A nanobody against a UspA domain-containing protein

Target sequence: MFQKILIANDGSDCAFKALRAAVKLARRSGAELHQLSVEEHLPHYAATVGEVIEKQLEDQRYFEKVAEESKQIAADESVRLTCHILPGHEVETVVRFAEENHFDLLVIGHKGHSKIWPFHMGSTASKIADHVKCSLLIVQ

Starting nanobody: QVQLQESGGGLVQAGGSLRLSCAVSGISFRYAQMYWYRQAPGKQRELVAIIDTIGDKKYADSAKGRFTISRDNTKNTVYLQMDNLKPEDTAVYYCNAYLNFKHYWGQGTQVTVSS

Predicted complex (target, then binder):
Amino acid sequence: MFQKILIANDGSDCAFKALRAAVKLARRSGAELHQLSVEEHLPHYAATVGEVIEKQLEDQRYFEKVAEESKQIAADESVRLTCHILPGHEVETVVRFAEENHFDLLVIGHKGHSKIWPFHMGSTASKIADHVKCSLLIVQ
Amino acid sequence: QVQLQESGGGLVQAGGSLRLSCAVSGISFRYAQMYWYRQAPGKQRELVAIIDTIGDKKYADSAKGRFTISRDNTKNTVYLQMDNLKPEDTAVYYCNAYLNFKHYWGQGTQVTVSS
Repeated sequence: MFQKILIANDGSDCAFKALRAAVKLARRSGAELHQLSVEEHLPHYAATVGEVIEKQLEDQRYFEKVAEESKQIAADESVRLTCHILPGHEVETVVRFAEENHFDLLVIGHKGHSKIWPFHMGSTASKIADHVKCSLLIVQ
Repeated sequence: QVQLQESGGGLVQAGGSLRLSCAVSGISFRYAQMYWYRQAPGKQRELVAIIDTIGDKKYADSAKGRFTISRDNTKNTVYLQMDNLKPEDTAVYYCNAYLNFKHYWGQGTQVTVSS
């Protein structure tokens, strides 16, 4: 069925639900499983090297914890997970990474950090669905 | 081995233009955020411009309207077009790549603007 699966994980509860589903799919299918986290919150107003580095260290700590937790979840199911952390715009980076690395399934949560309304798809998920070229699984 | 090589610096009269280039090897350039910094003698290294992986750009106030950052992912090269140069733009200009939570620096290229 699917041979190479990408899960996008921004550290939200919805993203971790999506990860658990992707891990189970990979276990059953033997698919190669990768996770992508996008470092999106680069400070737009940084004027010094020190300000840029400080913000990036905060982001590093956050996404390293996300990756560590993700690897443990996968290991508990005996699934190898390769984690990637890239800087950029979330939608563009996810779509481009999936296409360039020939993923045949992208797995995302219904919502990221926004939980404004329980029955509406988050703007990031909606935009990914509009642009991604491989199969898409949205986990609710 | 990651290498960043700046070129295009030199001496120019006030009001003139220069185009800096930075060739990058040893990393996945298309996934790197690229920066230009500068350092005048006795001053801290300061940010000049940022270009992200999709081509969105940010500038320091001192550069806005005069400097343009750009990138060519097919040549693994980032550029800084500097127009209407002023003596206060005299500095060593550094190329910087950010990927995998690491900053990679070039050697710098000297820009000198005479009055």

The target is a UspA domain-containing protein from candidate-phyla bacteria. The starting nanobody sets CDR1 against target L86, R96, F97 and E100, and CDR2 against L42, E92 and R96. CDR3 meets the target's strand residues E39, I85 and P87 and helical Q56 and Q60, while the framework touches V49. Both chains are numbered sequentially, without an antibody numbering scheme.

All structures and outcomes here are computational predictions, untested by experiment. Each variant is built on, and compared with, the incumbent, the best design up to that point.

1. Y to I at position 98, in CDR3, lowers predicted affinity. The tyrosine hydrogen-bonds to target E39 and lies against E39, Q56 and P87; with isoleucine, the nanobody cannot be placed reliably. Isoleucine is shorter and has no polar group, so it probably cannot serve this partly polar site.

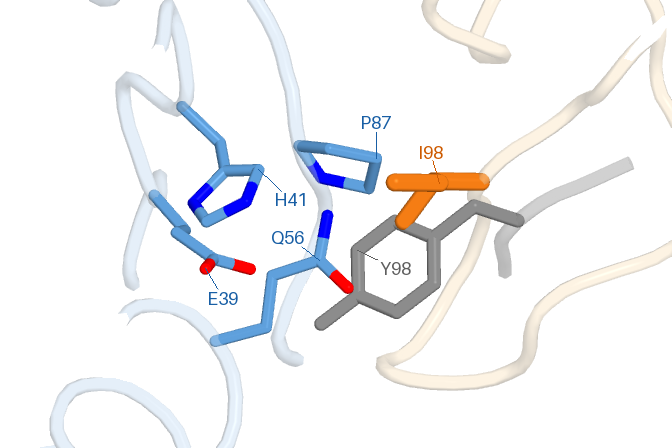
Y to I at binder position 98 near target E39, Q56 and P87, with the old side chain gray, the new one orange and target residues blue. Throughout, dashed lines are the polar contacts of just the one model drawn; some don't hold up in repeat predictions, and the text doesn't count them.

2. This variant combines Y to Q at position 31 in CDR1 with Y to N at 98 and F to S at 101 in CDR3, and it ranks worse. Its binding geometry is uncertain. Binder Y31 had covered target L86, R96 and F97 and hydrogen-bonded to E100, while F101 had rested on E39, Q60 and I85. Trading these rings and that of Y98 for smaller polar groups likely removes much buried surface, though the blame cannot be divided.

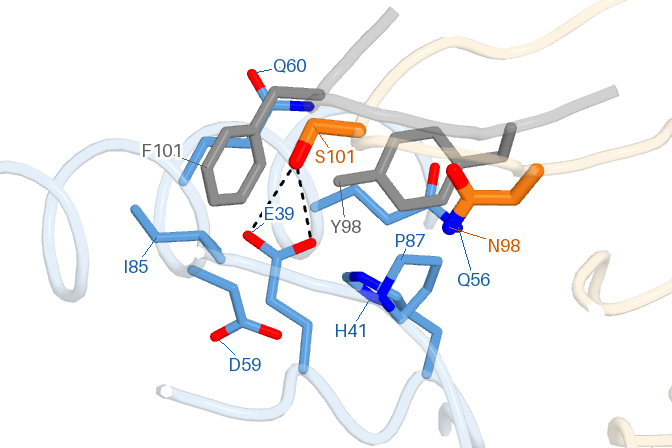
F to S at binder position 101 and Y to N at 98, near target E39, Q56, Q60 and I85.

3. Computed binding goes up with R to S at position 30 in CDR1, D to E at 56 in CDR2 and F to I at 101. Position 30 gives up its salt bridge to target E100 and now only grazes R96. Binder E56 hydrogen-bonds to target H41, where the shorter aspartate had no stable partner. Binder I101 keeps target Q60 and I85 and exchanges E39 for E64. The nanobody also shifts: its L47 meets target V49 and I53 and its I50 meets V52, while its Y37 and R45 leave V49 and its T53 loses a backbone hydrogen bond to R96. No substitution can be credited alone, but the salt bridge appears dispensable. This variant becomes the incumbent.

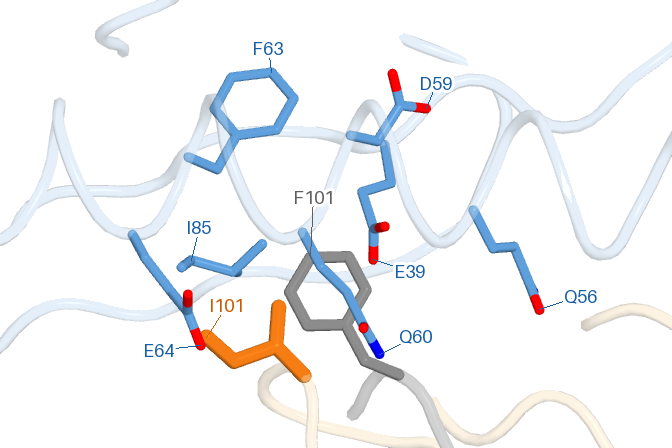
F to I at binder position 101, near target E39, Q60, E64 and I85.

4. I to V at position 50 and T to E at 53, both in CDR2, together with L to N at 99 in CDR3, bring a large predicted loss. No dependable arrangement of the complex emerges. In the incumbent, binder I50 touches target V52, L99 touches L86, and T53 skims P87, G88 and R96. Weakening the hydrophobic contacts could be responsible, as could forcing a larger, charged group into position 53.

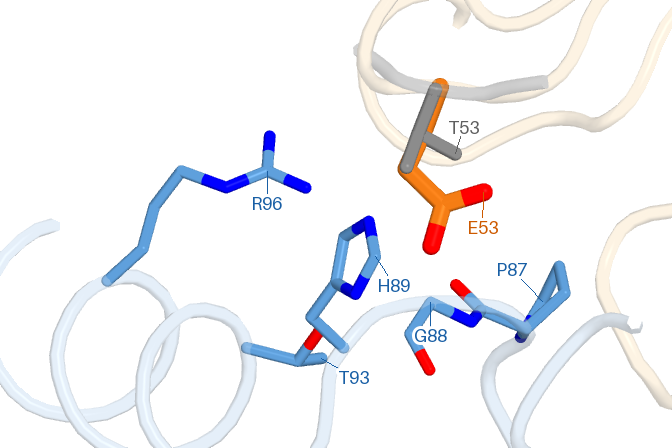
T to E at binder position 53, laid onto the earlier design's pose, near target P87, G88 and R96.

5. With S to M at position 30, Y to R at 98 and I back to F at 101, the variant ranks far worse. The new contacts cannot be read with confidence. Binder S30 had been marginal at target R96, and I101 had lain along Q60, E64 and I85. Arginine at 98 could in principle pair with target E39, but any such benefit fails to rescue this combination.

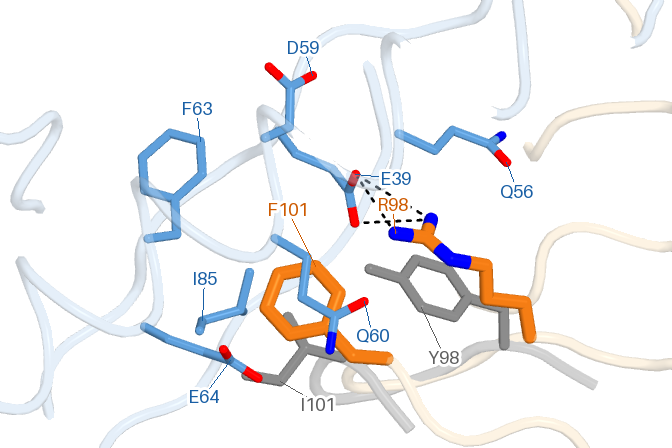
I to F at binder position 101 and Y to R at 98, near target E39, Q56, Q60 and I85.

6. Y to N at position 98, this time alone, is predicted to be damaging. The tyrosine's hydrogen bond to target E39 and its contact with Q56 give way to an unresolved interface. Asparagine can donate hydrogen bonds but probably lacks the reach and flat surface needed here.

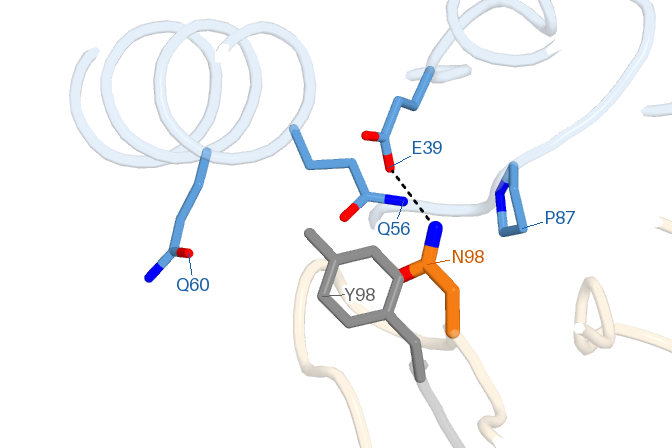
Y to N at binder position 98, near target E39, Q56 and P87.

7. Predicted affinity is also lower for Y to W at position 98. Tryptophan keeps the hydrogen bond to target E39, still lies against E39 and Q56, and adds Q60 and P87. The contacts do not explain the loss. An aromatic donor seems to preserve the binding geometry, with tyrosine perhaps the better fit in size and shape.

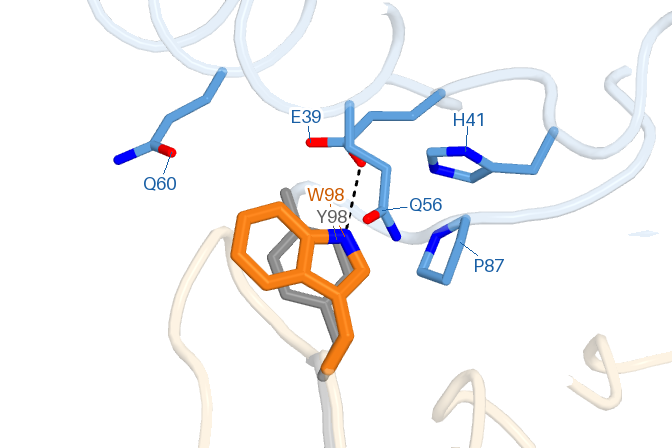
Y to W at binder position 98, near target E39, Q56, Q60 and P87.

8. Computed binding goes down sharply for I to K at position 50, I to Q at 54 in CDR2 and I to V at 101. The isoleucines had met target V52, H89 and the patch of Q60, E64 and I85, respectively, and the variant has no trustworthy placement. A charge beside the nonpolar V52 is a plausible cause, but it is not tested separately.

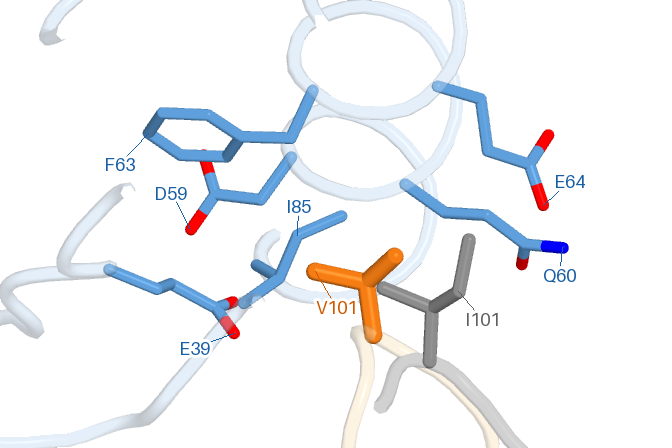
I to V at binder position 101, near target Q60, E64 and I85.

9. Y to F at position 31 gives a predicted gain. Removing the hydroxyl costs a hydrogen bond to target E100, but the ring keeps L86, R96 and F97 and now also lies against T93 and E100. Elsewhere, binder D52 gains a hydrogen bond to target H89, I54 reaches E92, and Y98 trades Q56 for P87. A purely nonpolar ring probably settles better beside the target's leucine and phenylalanine. The substitution is carried forward in the new incumbent.

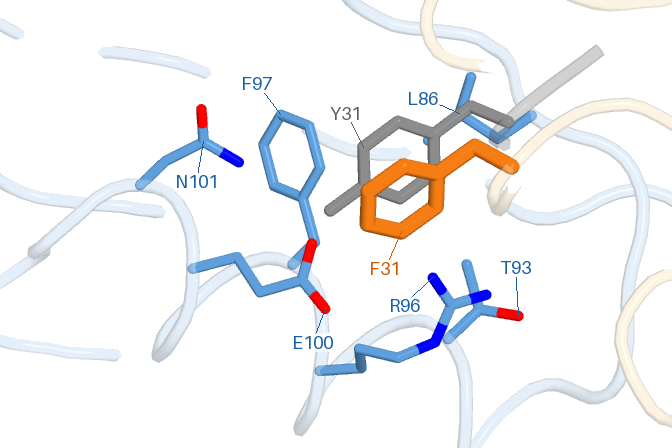
Y to F at binder position 31, near target L86, T93, R96, F97 and E100.

10. The next variant has Y to N at position 35 in CDR1, I to Y at 50 and I to V at 101, and it ranks worse. Binder N35 makes no lasting contact, whereas the tyrosine hydrogen-bonded to target Q56. Binder Y50 keeps target V52 but loses L42, which binder K58 also leaves. Valine at 101 retains the isoleucine's partners, so the changes at 35 and 50 are the likelier, though unproven, causes.

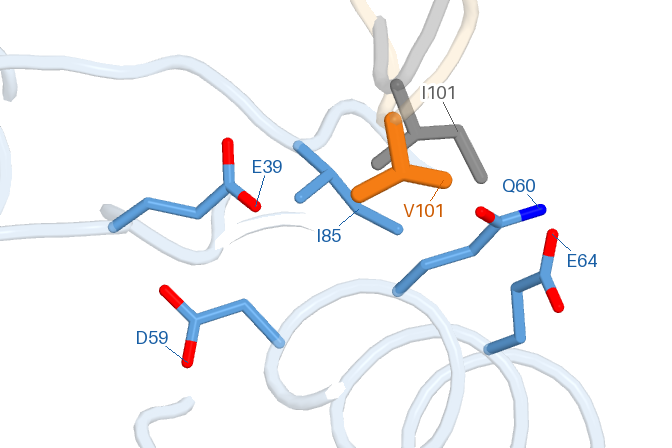
I to V at binder position 101, beside target Q60, E64 and I85.

11. Within CDR3, L to I at position 99, N to Y at 100 and H to N at 103 raise predicted affinity greatly. Binder I99 keeps the contact with target L86, and N103 keeps the hydrogen bond to Q56. Position 100 changes most, exchanging hydrogen bonds with the backbone of target I85 for a ring laid against H84 and L86. Binder Y35 and Y37 also gain target V52, and R45 forms a backbone hydrogen bond with V49. Covering the strand with an aromatic ring is a reasonable explanation, although no variant isolates it. All three substitutions enter the incumbent.

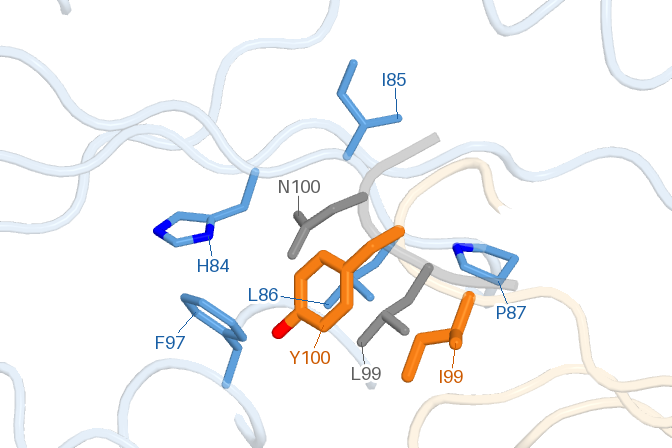
N to Y at binder position 100 and L to I at 99, near target H84, I85 and L86.

12. F to L at position 31, Y to L at 100 and I to W at 101 are together predicted to be severely damaging. Binder L31 only brushes target L86 and P87, abandoning T93, R96, F97 and E100, and binder L100 loses steady contact altogether. Hydrogen bonds from binder S30 to target R96 and from D52 to H89 also disappear. Since tryptophan keeps the contacts of position 101, the pattern suggests that leucine cannot replace the broad rings at 31 and 100.

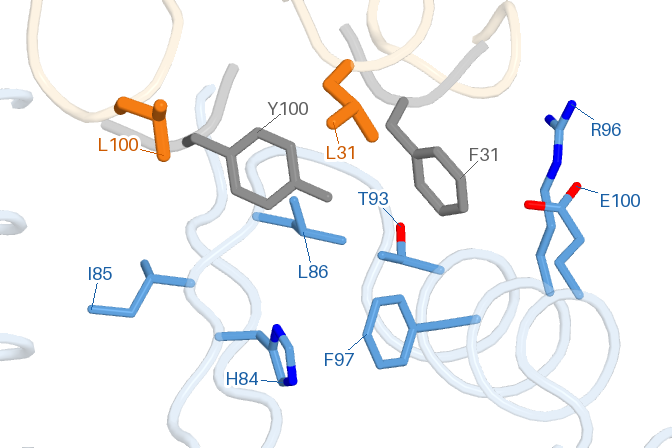
F to L at binder position 31 and Y to L at 100, near target H84, L86, R96 and F97.

13. A large predicted loss follows S to D at position 30, K to R at 58 in CDR2 and Y to S at 98. The complex is too uncertain to assign contacts. In the incumbent, binder S30 hydrogen-bonds to target R96, K58 leans on L42, and Y98 engages E39, Q56 and P87. The earlier single substitutions at 98 make that tyrosine's removal the leading suspect.

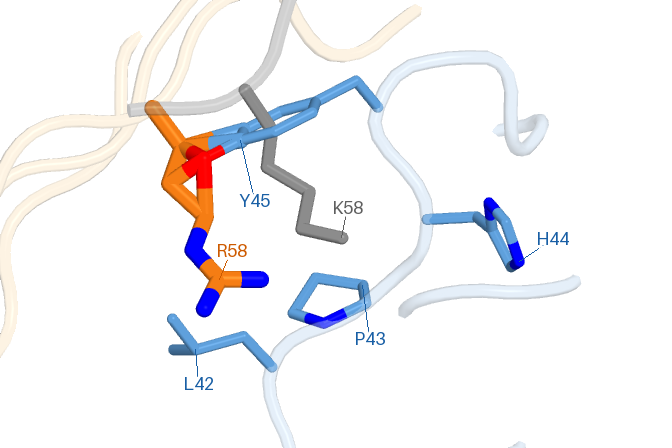
K to R at binder position 58, near target L42, P43 and H44.

14. I to V at position 54 is predicted to be tolerated, with essentially no change in rank. Valine touches target H89 and E92 just as isoleucine does, so the extra carbon appears to add little. The incumbent keeps isoleucine.

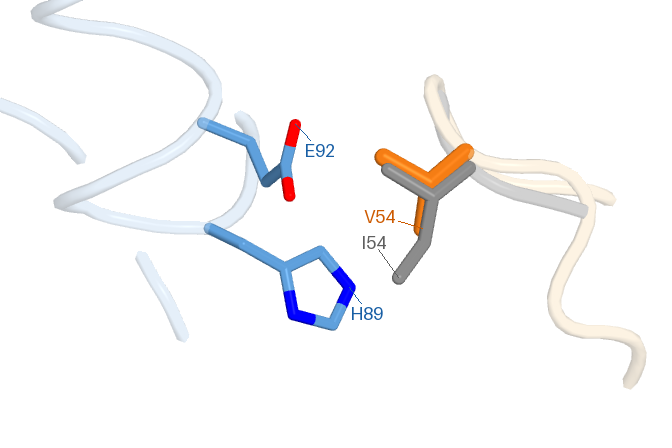
I to V at binder position 54, near target H89 and E92.

15. S to Y at position 30 leaves computed binding about level. Tyrosine still hydrogen-bonds to target R96 and now rests against it, but the backbone hydrogen bond is lost, as is the contact of binder F31 with target T93. These effects may roughly cancel, and serine stays.

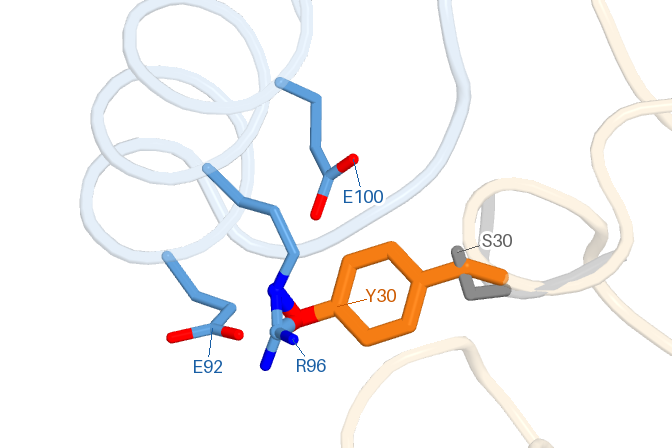
S to Y at binder position 30, near target E92, R96 and E100.

The best design is variant 11, which ranks far better than the start and has a confidently predicted interface. It carries the substitutions of variants 3, 9 and 11: S30, F31, E56, I99, Y100, I101 and N103.

Final nanobody: QVQLQESGGGLVQAGGSLRLSCAVSGISFSFAQMYWYRQAPGKQRELVAIIDTIGEKKYADSAKGRFTISRDNTKNTVYLQMDNLKPEDTAVYYCNAYIYIKNYWGQGTQVTVSS

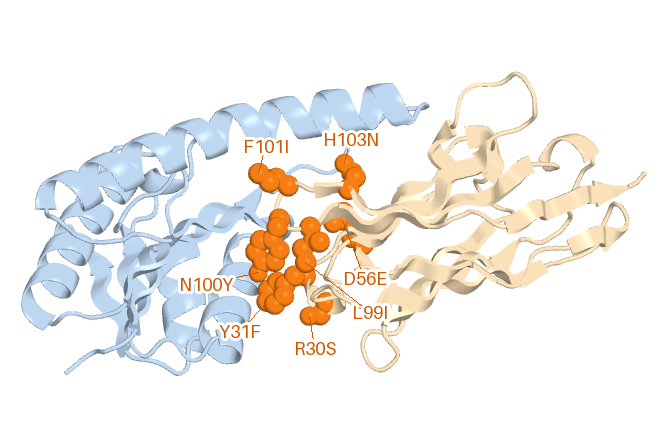
The whole final complex, with the target pale blue, the binder pale orange and side chains that differ from the start as orange spheres.

Against this target, the predictions favor aromatic rings at binder positions 31, 98 and 100. The best-supported choices are phenylalanine at 31, against target L86, T93, R96 and F97, and tyrosine at 98, hydrogen-bonded to E39. Tyrosine at 100, over target H84 and L86, rests on combined substitutions only. So do the preferences for aliphatic side chains at 50, 99 and 101 and for hydrogen bonds to target Q56 from 35 and 103. Binder framework residues Y37, R45 and W105 complete the interface around target V49.

There is room to vary position 54, which accepts isoleucine or valine, and position 30, where serine or tyrosine can hydrogen-bond to target R96. The predictions argue against replacing binder Y98, even with tryptophan, and more tentatively against shrinking the rings at 31, 35 and 100 or putting polar or charged groups at 50 and 99.